# Changing a nanobody against the arginine repressor

The target is the arginine repressor from the Enterobacter cloacae complex, possibly just one domain of it.

Target sequence: MNPQLRPAPDAARTVSEMVVSVEHNSEFILIHTVAGYGRAVARILDYHQLPEILGVVAGSSIVWVAPRVVKRTALVHKQINYFTQNALIFTKNRLH

Starting binder, a 126-residue nanobody (VHH): QVQLQESGGGLVMTGGSLRLSCAVSGRTSSVSAMAWFRQAPGKEREFVSGMRWSDGYTYSADSVKDRFTISRDKTKNTVYLQMNSLKPEDTAVYYCAANVNDYGFITKRPEFYDYWGQGTQVTVSS

This is the structural model for those sequences.
Amino acid sequence: MNPQLRPAPDAARTVSEMVVSVEHNSEFILIHTVAGYGRAVARILDYHQLPEILGVVAGSSIVWVAPRVVKRTALVHKQINYFTQNALIFTKNRLH
Amino acid sequence: QVQLQESGGGLVMTGGSLRLSCAVSGRTSSVSAMAWFRQAPGKEREFVSGMRWSDGYTYSADSVKDRFTISRDKTKNTVYLQMNSLKPEDTAVYYCAANVNDYGFITKRPEFYDYWGQGTQVTVSS
Repeated sequence: MNPQLRPAPDAARTVSEMVVSVEHNSEFILIHTVAGYGRAVARILDYHQLPEILGVVAGSSIVWVAPRVVKRTALVHKQINYFTQNALIFTKNRLH
Repeated sequence: QVQLQESGGGLVMTGGSLRLSCAVSGRTSSVSAMAWFRQAPGKEREFVSGMRWSDGYTYSADSVKDRFTISRDKTKNTVYLQMNSLKPEDTAVYYCAANVNDYGFITKRPEFYDYWGQGTQVTVSS
């Protein structure tokens, strides 16, 4: 395989390209990902060090997200939705 | 563009209090989160306290959460850090920072804040 034909690692330009849905039950949030991208999405969340998230657990196509404050689960769900749809070129822009 | 200016630093005795201010100017409507960071000599810049702009949610680092309080005055576009029960280990340059992206999260990582003030020195003597 010719490395010059491999696209730059920009497949995660927006997190939305790896996310199928984001749901909650008023106690925790579940992110359903494209097959095989659960750990990648979880790592992106962990990398941002978001105090509003207590922790995450990844499967191969799912990320379980524990909100820090259960009463704020619906709010954190909205913010994760917004994050997944709008996190653009975050690694490149954030380094400058 | 957003511009940030800290003030209120100085010398204080152990157990004392200081209130830092961060004046926010420019495109202030684009700010999504604000935070205070601090940097002691020879150490990395560390998160102190942050605020989400839209709903006022706040979070403070464990080492300061019982002593420091972040707040804001929406009419003055100013963010404050009230620092009580100060200790020598609180000695540092304090920076305010603003995140203008649409994520809506507070983050502890300084590289995710788009704008920074010049810093204000806080020195706590024993």

Numbering runs sequentially along each chain, not by an antibody scheme. All structures and binding outcomes here are computed predictions, with no experimental measurement behind them.

The site combines helical target residues, including Y47, H48, Q79, Y82 and F83, with loop residues Q49 to E52, R68 and R72. The binder's CDR2 loop meets target P51, E52, R68, R72 and Q79, while its CDR3 runs along target residues 47 to 52 and the helix bearing Q79. Each mutant is made from, and compared with, the parent sequence, meaning the best design so far.

## N99I, Y103A and F105I

What happens when CDR3 trades two aromatic rings and an asparagine for aliphatic side chains?

Result: These changes are expected to hurt badly, and the parent stays. Binder Y103 lies against target F83, N86 and A87, and F105 against L50, E52, Q79, I80 and F83, while N99 has no steady contact. The mutant has no reliable binding pose. Lost ring packing is a plausible cause, though no change is tested alone.

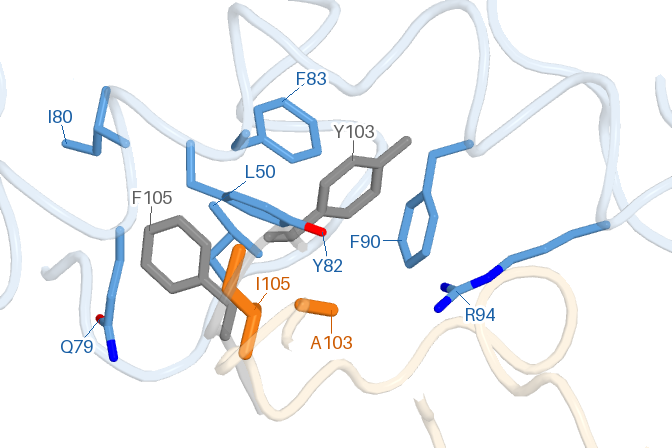
Binder F105I and Y103A near target L50, Q79, I80 and F83, with old side chains gray, new ones orange and target residues blue. Here and below, any dashes link polar atoms that lie close in one sampled model; the text goes by what most predictions agree on, which may be fewer bonds.

## D102E

Does a longer acidic side chain suit this CDR3 position?

Result: The change is predicted to be beneficial, and E102 joins the parent sequence. Both aspartate and glutamate rest against target Y82. The extra methylene may fit the ring better, but no new contact accounts for the gain.

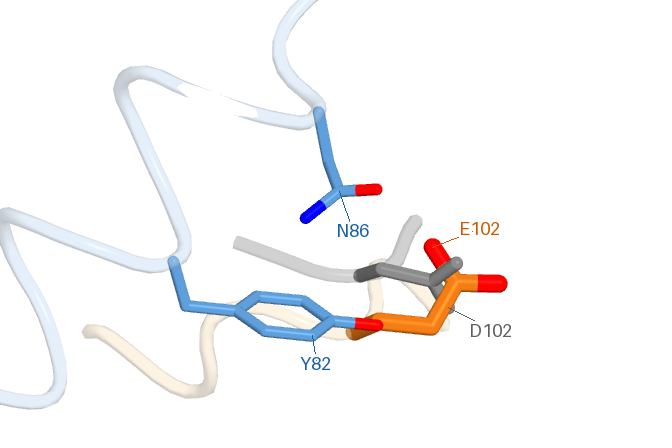
Binder D102E beside target Y82 and N86.

## I106L

Can leucine stand in for its isomer in CDR3?

Result: Predicted affinity decreases, so I106 is kept. Either residue touches target P51 and hydrogen-bonds through its backbone to target E52, and binder K108 even gains packing against target Q49. The contacts do not explain the decline.

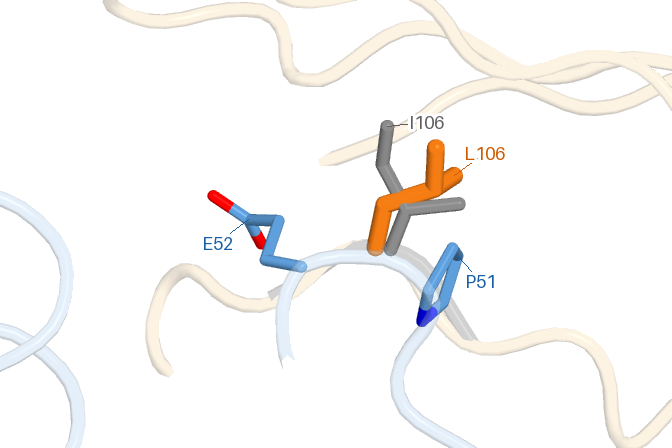
Binder I106L beside target P51 and E52.

## G104S

How does CDR3 respond to a small side chain in place of glycine?

Result: G104S is predicted to be strongly deleterious and is dropped. Binder G104 only grazes target E52 and Q79, yet with serine the nanobody cannot be placed with confidence. Glycine may permit a backbone turn or close approach that a side chain obstructs.

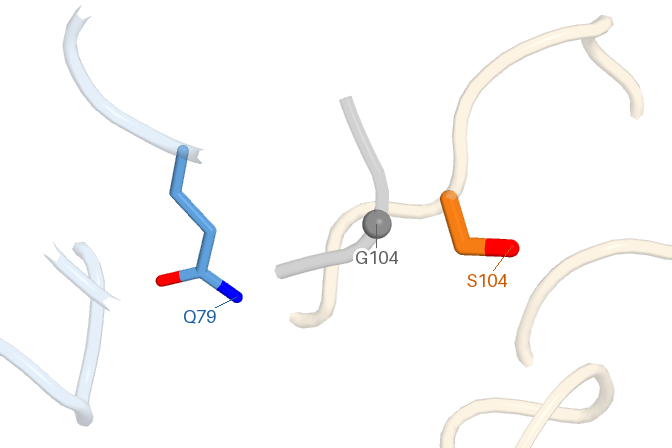
Binder G104S near target Q79.

## R52T

What follows from replacing a CDR2 arginine with a short, neutral threonine?

Result: Predicted affinity increases greatly, and this mutant becomes the parent sequence. Binder R52 forms a salt bridge with target E52 but also sits near the positive charge of target R72. Threonine scarcely reaches either. Relief from repulsion or crowding appears to outweigh the lost salt bridge.

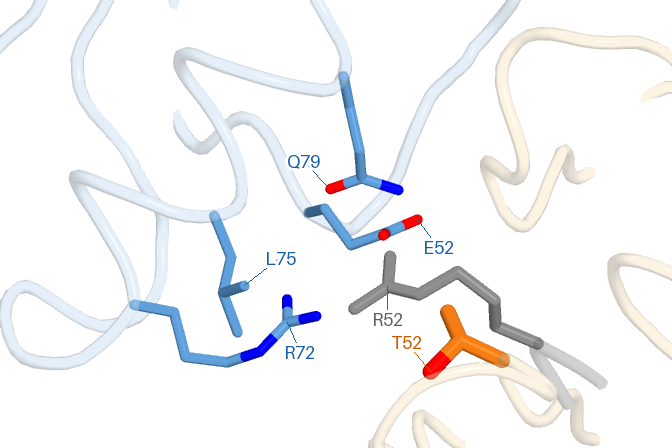
Binder R52T among target E52, R72, L75 and Q79.

## Y57N, E102Y and G104K

How does the binder fare with asparagine in CDR2 and tyrosine and lysine in CDR3?

Result: The mutant is far inferior by the score and is set aside. In the parent, binder Y57 covers target E52 and R72, E102 touches target Y82, and the G104 backbone hydrogen-bonds to target Q79. No dependable pose remains. Given G104S, the lysine is a suspect, but the other changes may contribute.

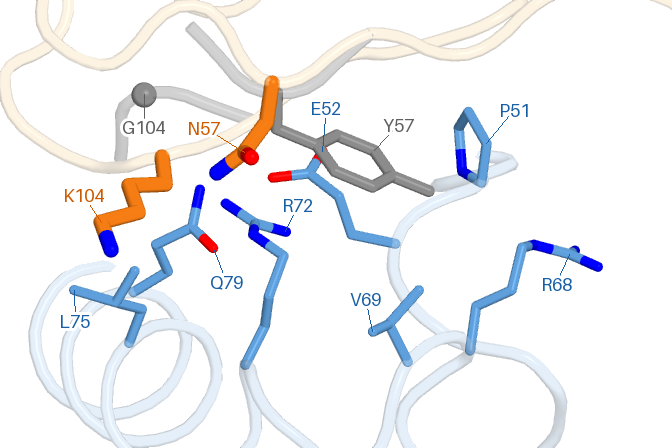
Binder Y57N and G104K, laid onto the parent's pose, near target E52, R72 and Q79.

## I106L with T52 present

Does leucine at 106 behave differently now that CDR2 has changed?

Result: It is again expected to hurt, and isoleucine stays. The contact with target P51 and the backbone bond to target E52 persist, but binder D55 loses its packing against target L75. That distant loss suggests a small shift in how the nanobody sits.

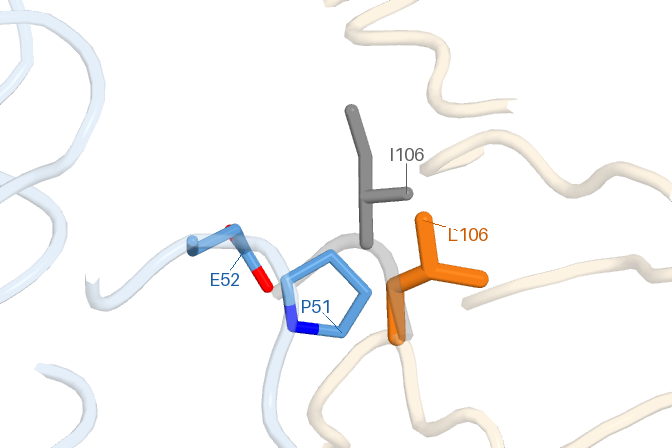
Binder I106L next to target P51 and E52.

## D55K, I106A and T107V

What if a CDR2 charge is reversed while CDR3 takes alanine and valine?

Result: Predicted affinity decreases sharply, leaving the parent in place. Binder D55 pairs with target R72 and touches L75, I106 rests on target P51, and T107 hydrogen-bonds to the backbone of target H48. The mutant finds no convincing pose. Lysine would repel R72, alanine offers less surface and valine lacks a hydroxyl, so any could be responsible.

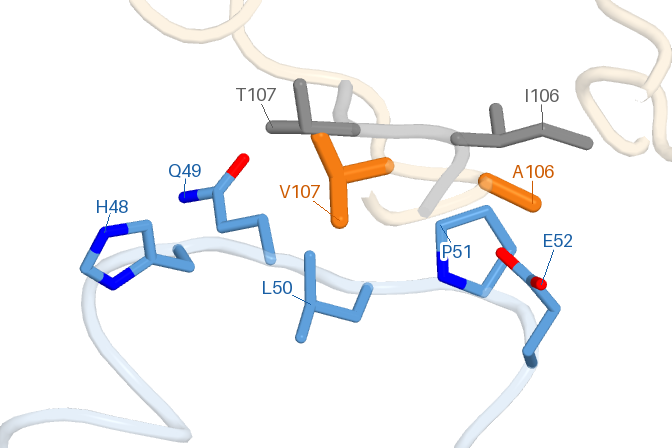
Binder I106A and T107V, laid onto the parent's pose, along target H48 to E52.

## F105V

Can a small branched side chain do the work of this CDR3 ring?

Result: F105V is predicted to be deleterious and is not kept. Binder F105 reaches target L50, E52, Q79 and I80, whereas valine meets only F83. The backbone bonds from binder G104 to target Q79 and binder I106 to target E52 disappear, as does binder D55's contact with target L75. A new hydrogen bond from binder E111 to target Y47 does not compensate. The ring seems to seat the surrounding loop.

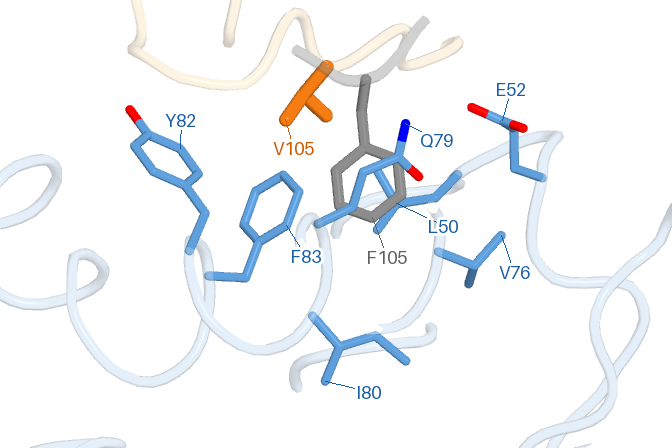
Binder F105V among target L50, E52, Q79, I80 and F83.

## Y59W

How does a larger aromatic side chain fare in CDR2?

Result: This change is expected to hurt considerably, so Y59 remains. Tryptophan lies against target P51 and R68 just as tyrosine does. However, binder D55 loses target L75, and binder I106 loses its backbone bond to target E52. The extra bulk may push neighboring contacts apart.

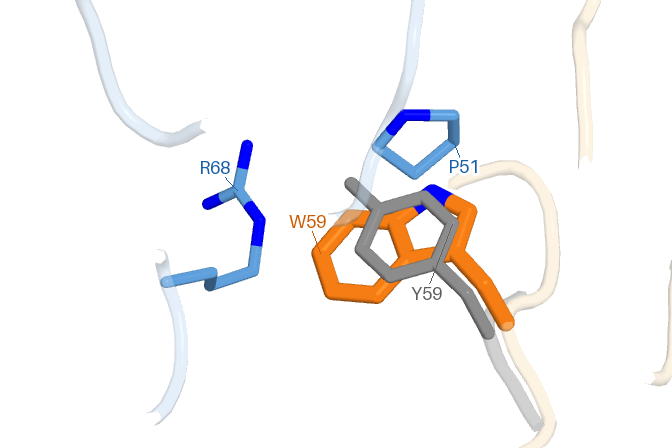
Binder Y59W against target P51 and R68.

## F105L, I106R and F112I

What comes of two aliphatic replacements and an arginine in CDR3?

Result: The combination is predicted to be highly deleterious and is discarded, with no trustworthy pose. It removes the binder F105 ring from target L50 and I80 and the F112 ring from target Y47 and H48. It also puts a charge where binder I106 meets nonpolar target P51. These effects cannot be separated.

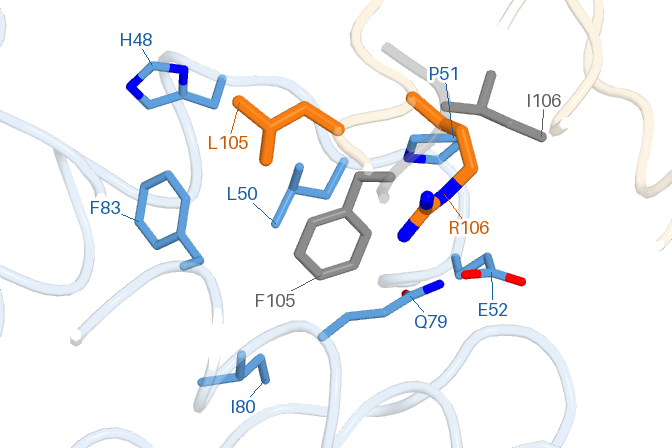
Binder F105L and I106R near target L50, P51, E52 and I80.

## R109S

What does shortening this CDR3 arginine to serine do?

Result: Predicted affinity decreases steeply, and R109 is retained. The binder's arginine hydrogen-bonds to the backbone of target Y47 and lies along Y47, H48 and Q49. With serine, the pose becomes uncertain. Serine is probably too short to supply the same packing and bonding.

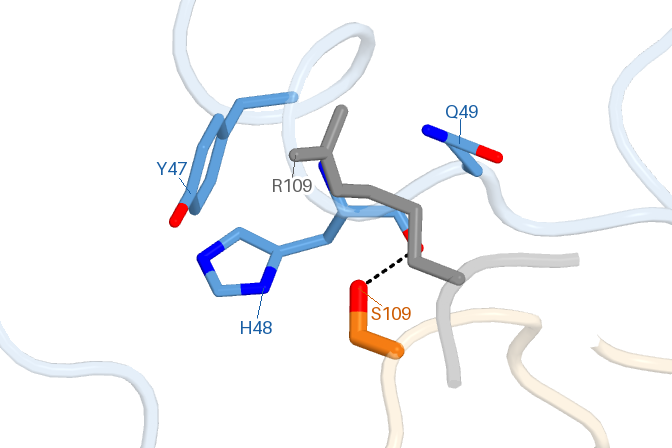
Binder R109S beside target Y47, H48 and Q49.

## Y57L, Y103H and F112R

Can leucine, histidine and arginine replace three aromatics across CDR2 and CDR3?

Result: By the score this mutant is far inferior, so the parent stands. Binder Y57 contacts target E52 and R72, Y103 contacts target Y82 and F83, and F112 contacts target Y47 and H48. The mutant has no clear pose, perhaps because three separate patches of ring packing change at once.

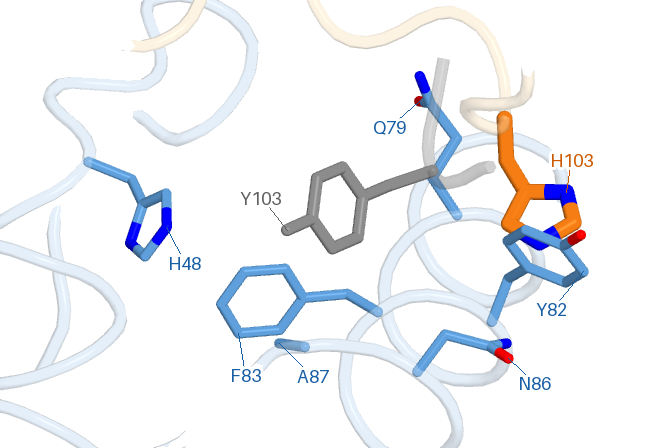
Binder Y103H, laid onto the parent's pose, near target Q79, Y82 and F83.

## Y103V, R109F and E111F

What if CDR3 gives up a tyrosine and exchanges two charged residues for phenylalanines?

Result: The changes are expected to hurt severely, and none is kept. No reliable pose emerges. Valine offers less surface to target Y82 and F83, and phenylalanine at binder 109 cannot make arginine's side-chain hydrogen bonds. Binder E111 only brushes target Y47 in the parent, so its role is unclear.

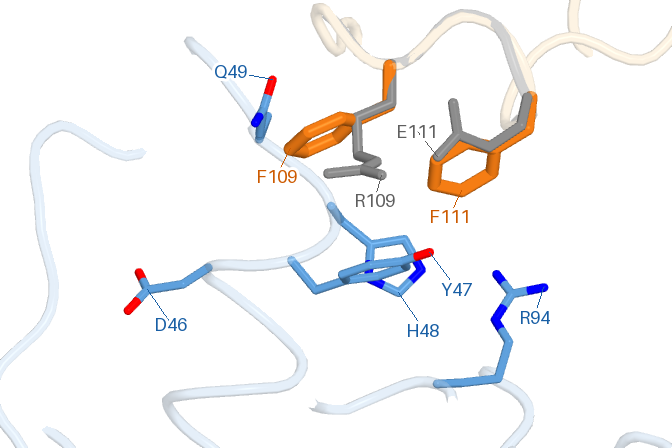
Binder R109F and E111F, laid onto the parent's pose, near target Y47, H48 and Q49.

## G104E, F105V and F112I

How does CDR3 take an added acid together with two branched side chains?

Result: A large decrease in affinity is predicted, and the parent is unchanged. The mutant cannot be confidently positioned. F105V alone still yields a pose, so replacing binder G104 beside target Q79, or binder F112 against target Y47 and H48, probably adds to the damage.

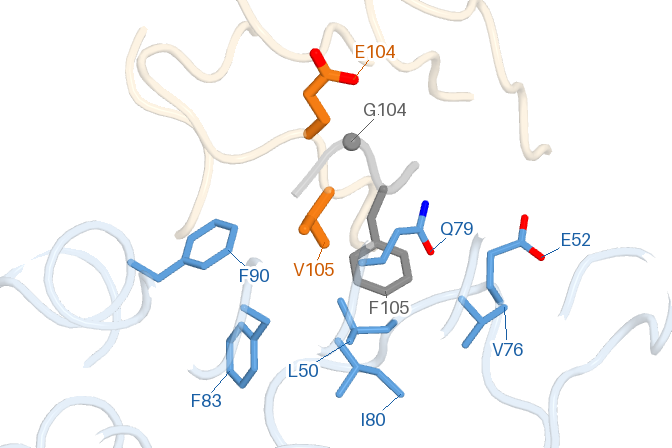
Binder F105V and G104E near target L50, E52, Q79 and F83.

## T52V, F105Y and I106L

What do three conservative changes across CDR2 and CDR3 do together?

Result: The set is expected to help, and all three enter the parent sequence. Binder V52 only skims target E52, R72 and Q79. Binder Y105 keeps target L50 and Q79 but trades E52 and I80 for aromatic Y82 and F83. Binder L106 holds isoleucine's contacts, and binder E111 gains a hydrogen bond to target Y47.

Ring-to-ring packing may contribute, but no single change can take the credit. Since I106L alone is twice predicted to be deleterious, it may be offset here or may suit its new neighbors.

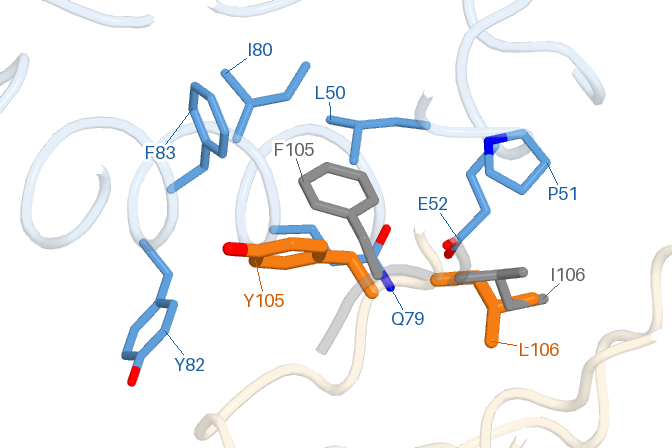
Binder F105Y and I106L among target L50, P51, Q79, Y82 and F83.

## Y103K, L106S and R109E

What is the effect of three polar or charged replacements in CDR3?

Result: They are predicted to be strongly deleterious, and the parent is kept. Binder Y103 now rests on target K78, Q79 and Y82, with a backbone bond to Q79. The mutant has no credible pose. Lysine may repel target K78, serine offers little to target P51, and glutamate cannot donate arginine's hydrogen bond to target Y47, though none is tested alone.

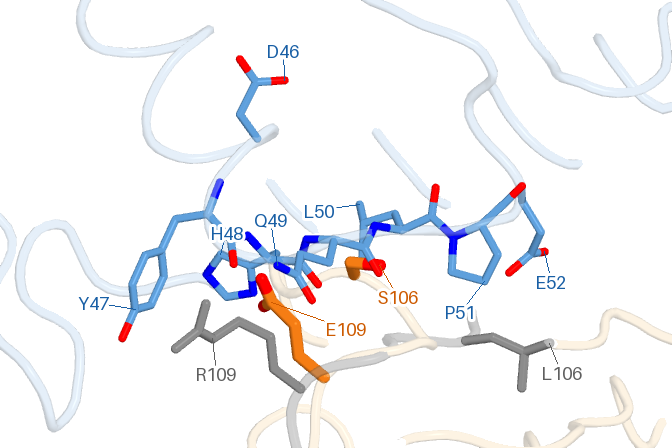
Binder L106S and R109E, laid onto the parent's pose, along target Y47 to E52.

## F112W

Does a larger ring suit this position late in CDR3?

Result: Tryptophan is far inferior by the score, so F112 stays. The binder's phenylalanine lies against target Y47 and H48. Tryptophan keeps H48 but leaves Y47 for F83 and A87, which suggests that the new surface is a poor substitute for Y47.

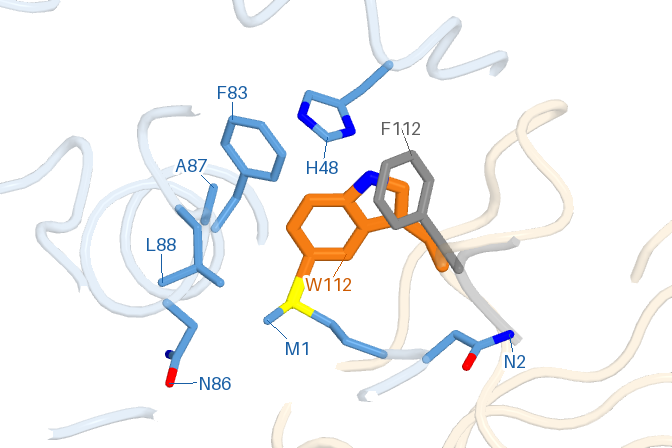
Binder F112W near target H48, F83 and A87.

## The best design

The best design carries R52V, D102E, F105Y and I106L. It is far superior to the start by the score, and its interface is modelled with confidence.

Final sequence: QVQLQESGGGLVMTGGSLRLSCAVSGRTSSVSAMAWFRQAPGKEREFVSGMVWSDGYTYSADSVKDRFTISRDKTKNTVYLQMNSLKPEDTAVYYCAANVNEYGYLTKRPEFYDYWGQGTQVTVSS

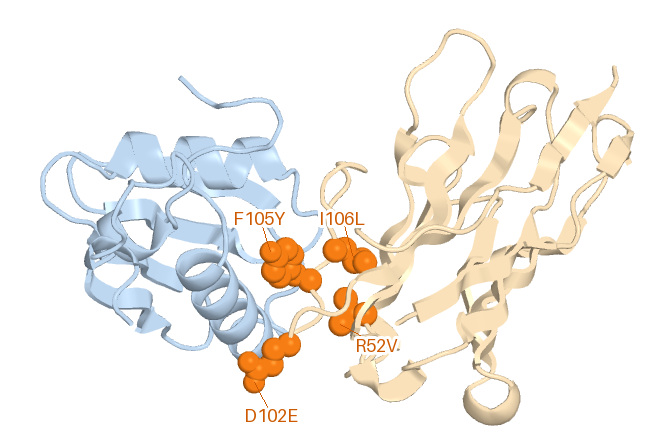
The whole final complex, with the target pale blue, the binder pale orange and side chains that differ from the start as orange spheres.

## What this target wants from a binder

In CDR3, the predictions favor an aromatic ring at binder 105 against target L50, Q79, Y82 and F83, preceded by glycine at 104. Glutamate at 102 and tyrosine at 103 add packing on the same helix, although Y103 is only ever changed in combination.

Binder 106 to 109 follow target residues 47 to 52, making hydrogen bonds that involve backbone atoms. The predictions favor isoleucine at 106, with leucine accepted alongside V52 and Y105, and a long arginine at 109. Threonine at 107 bonds to target H48, while E111 and a phenylalanine at 112 meet target Y47.

In CDR2, the predictions favor a small, neutral residue at binder 52 and tyrosine at 59. The best design also keeps D55 and Y57 against target R72, though neither is tested alone.

The changes expected to hurt, and so to avoid, are arginine at binder 52, a side chain at 104, shrinking 105 or 109, and tryptophan at 59 or 112.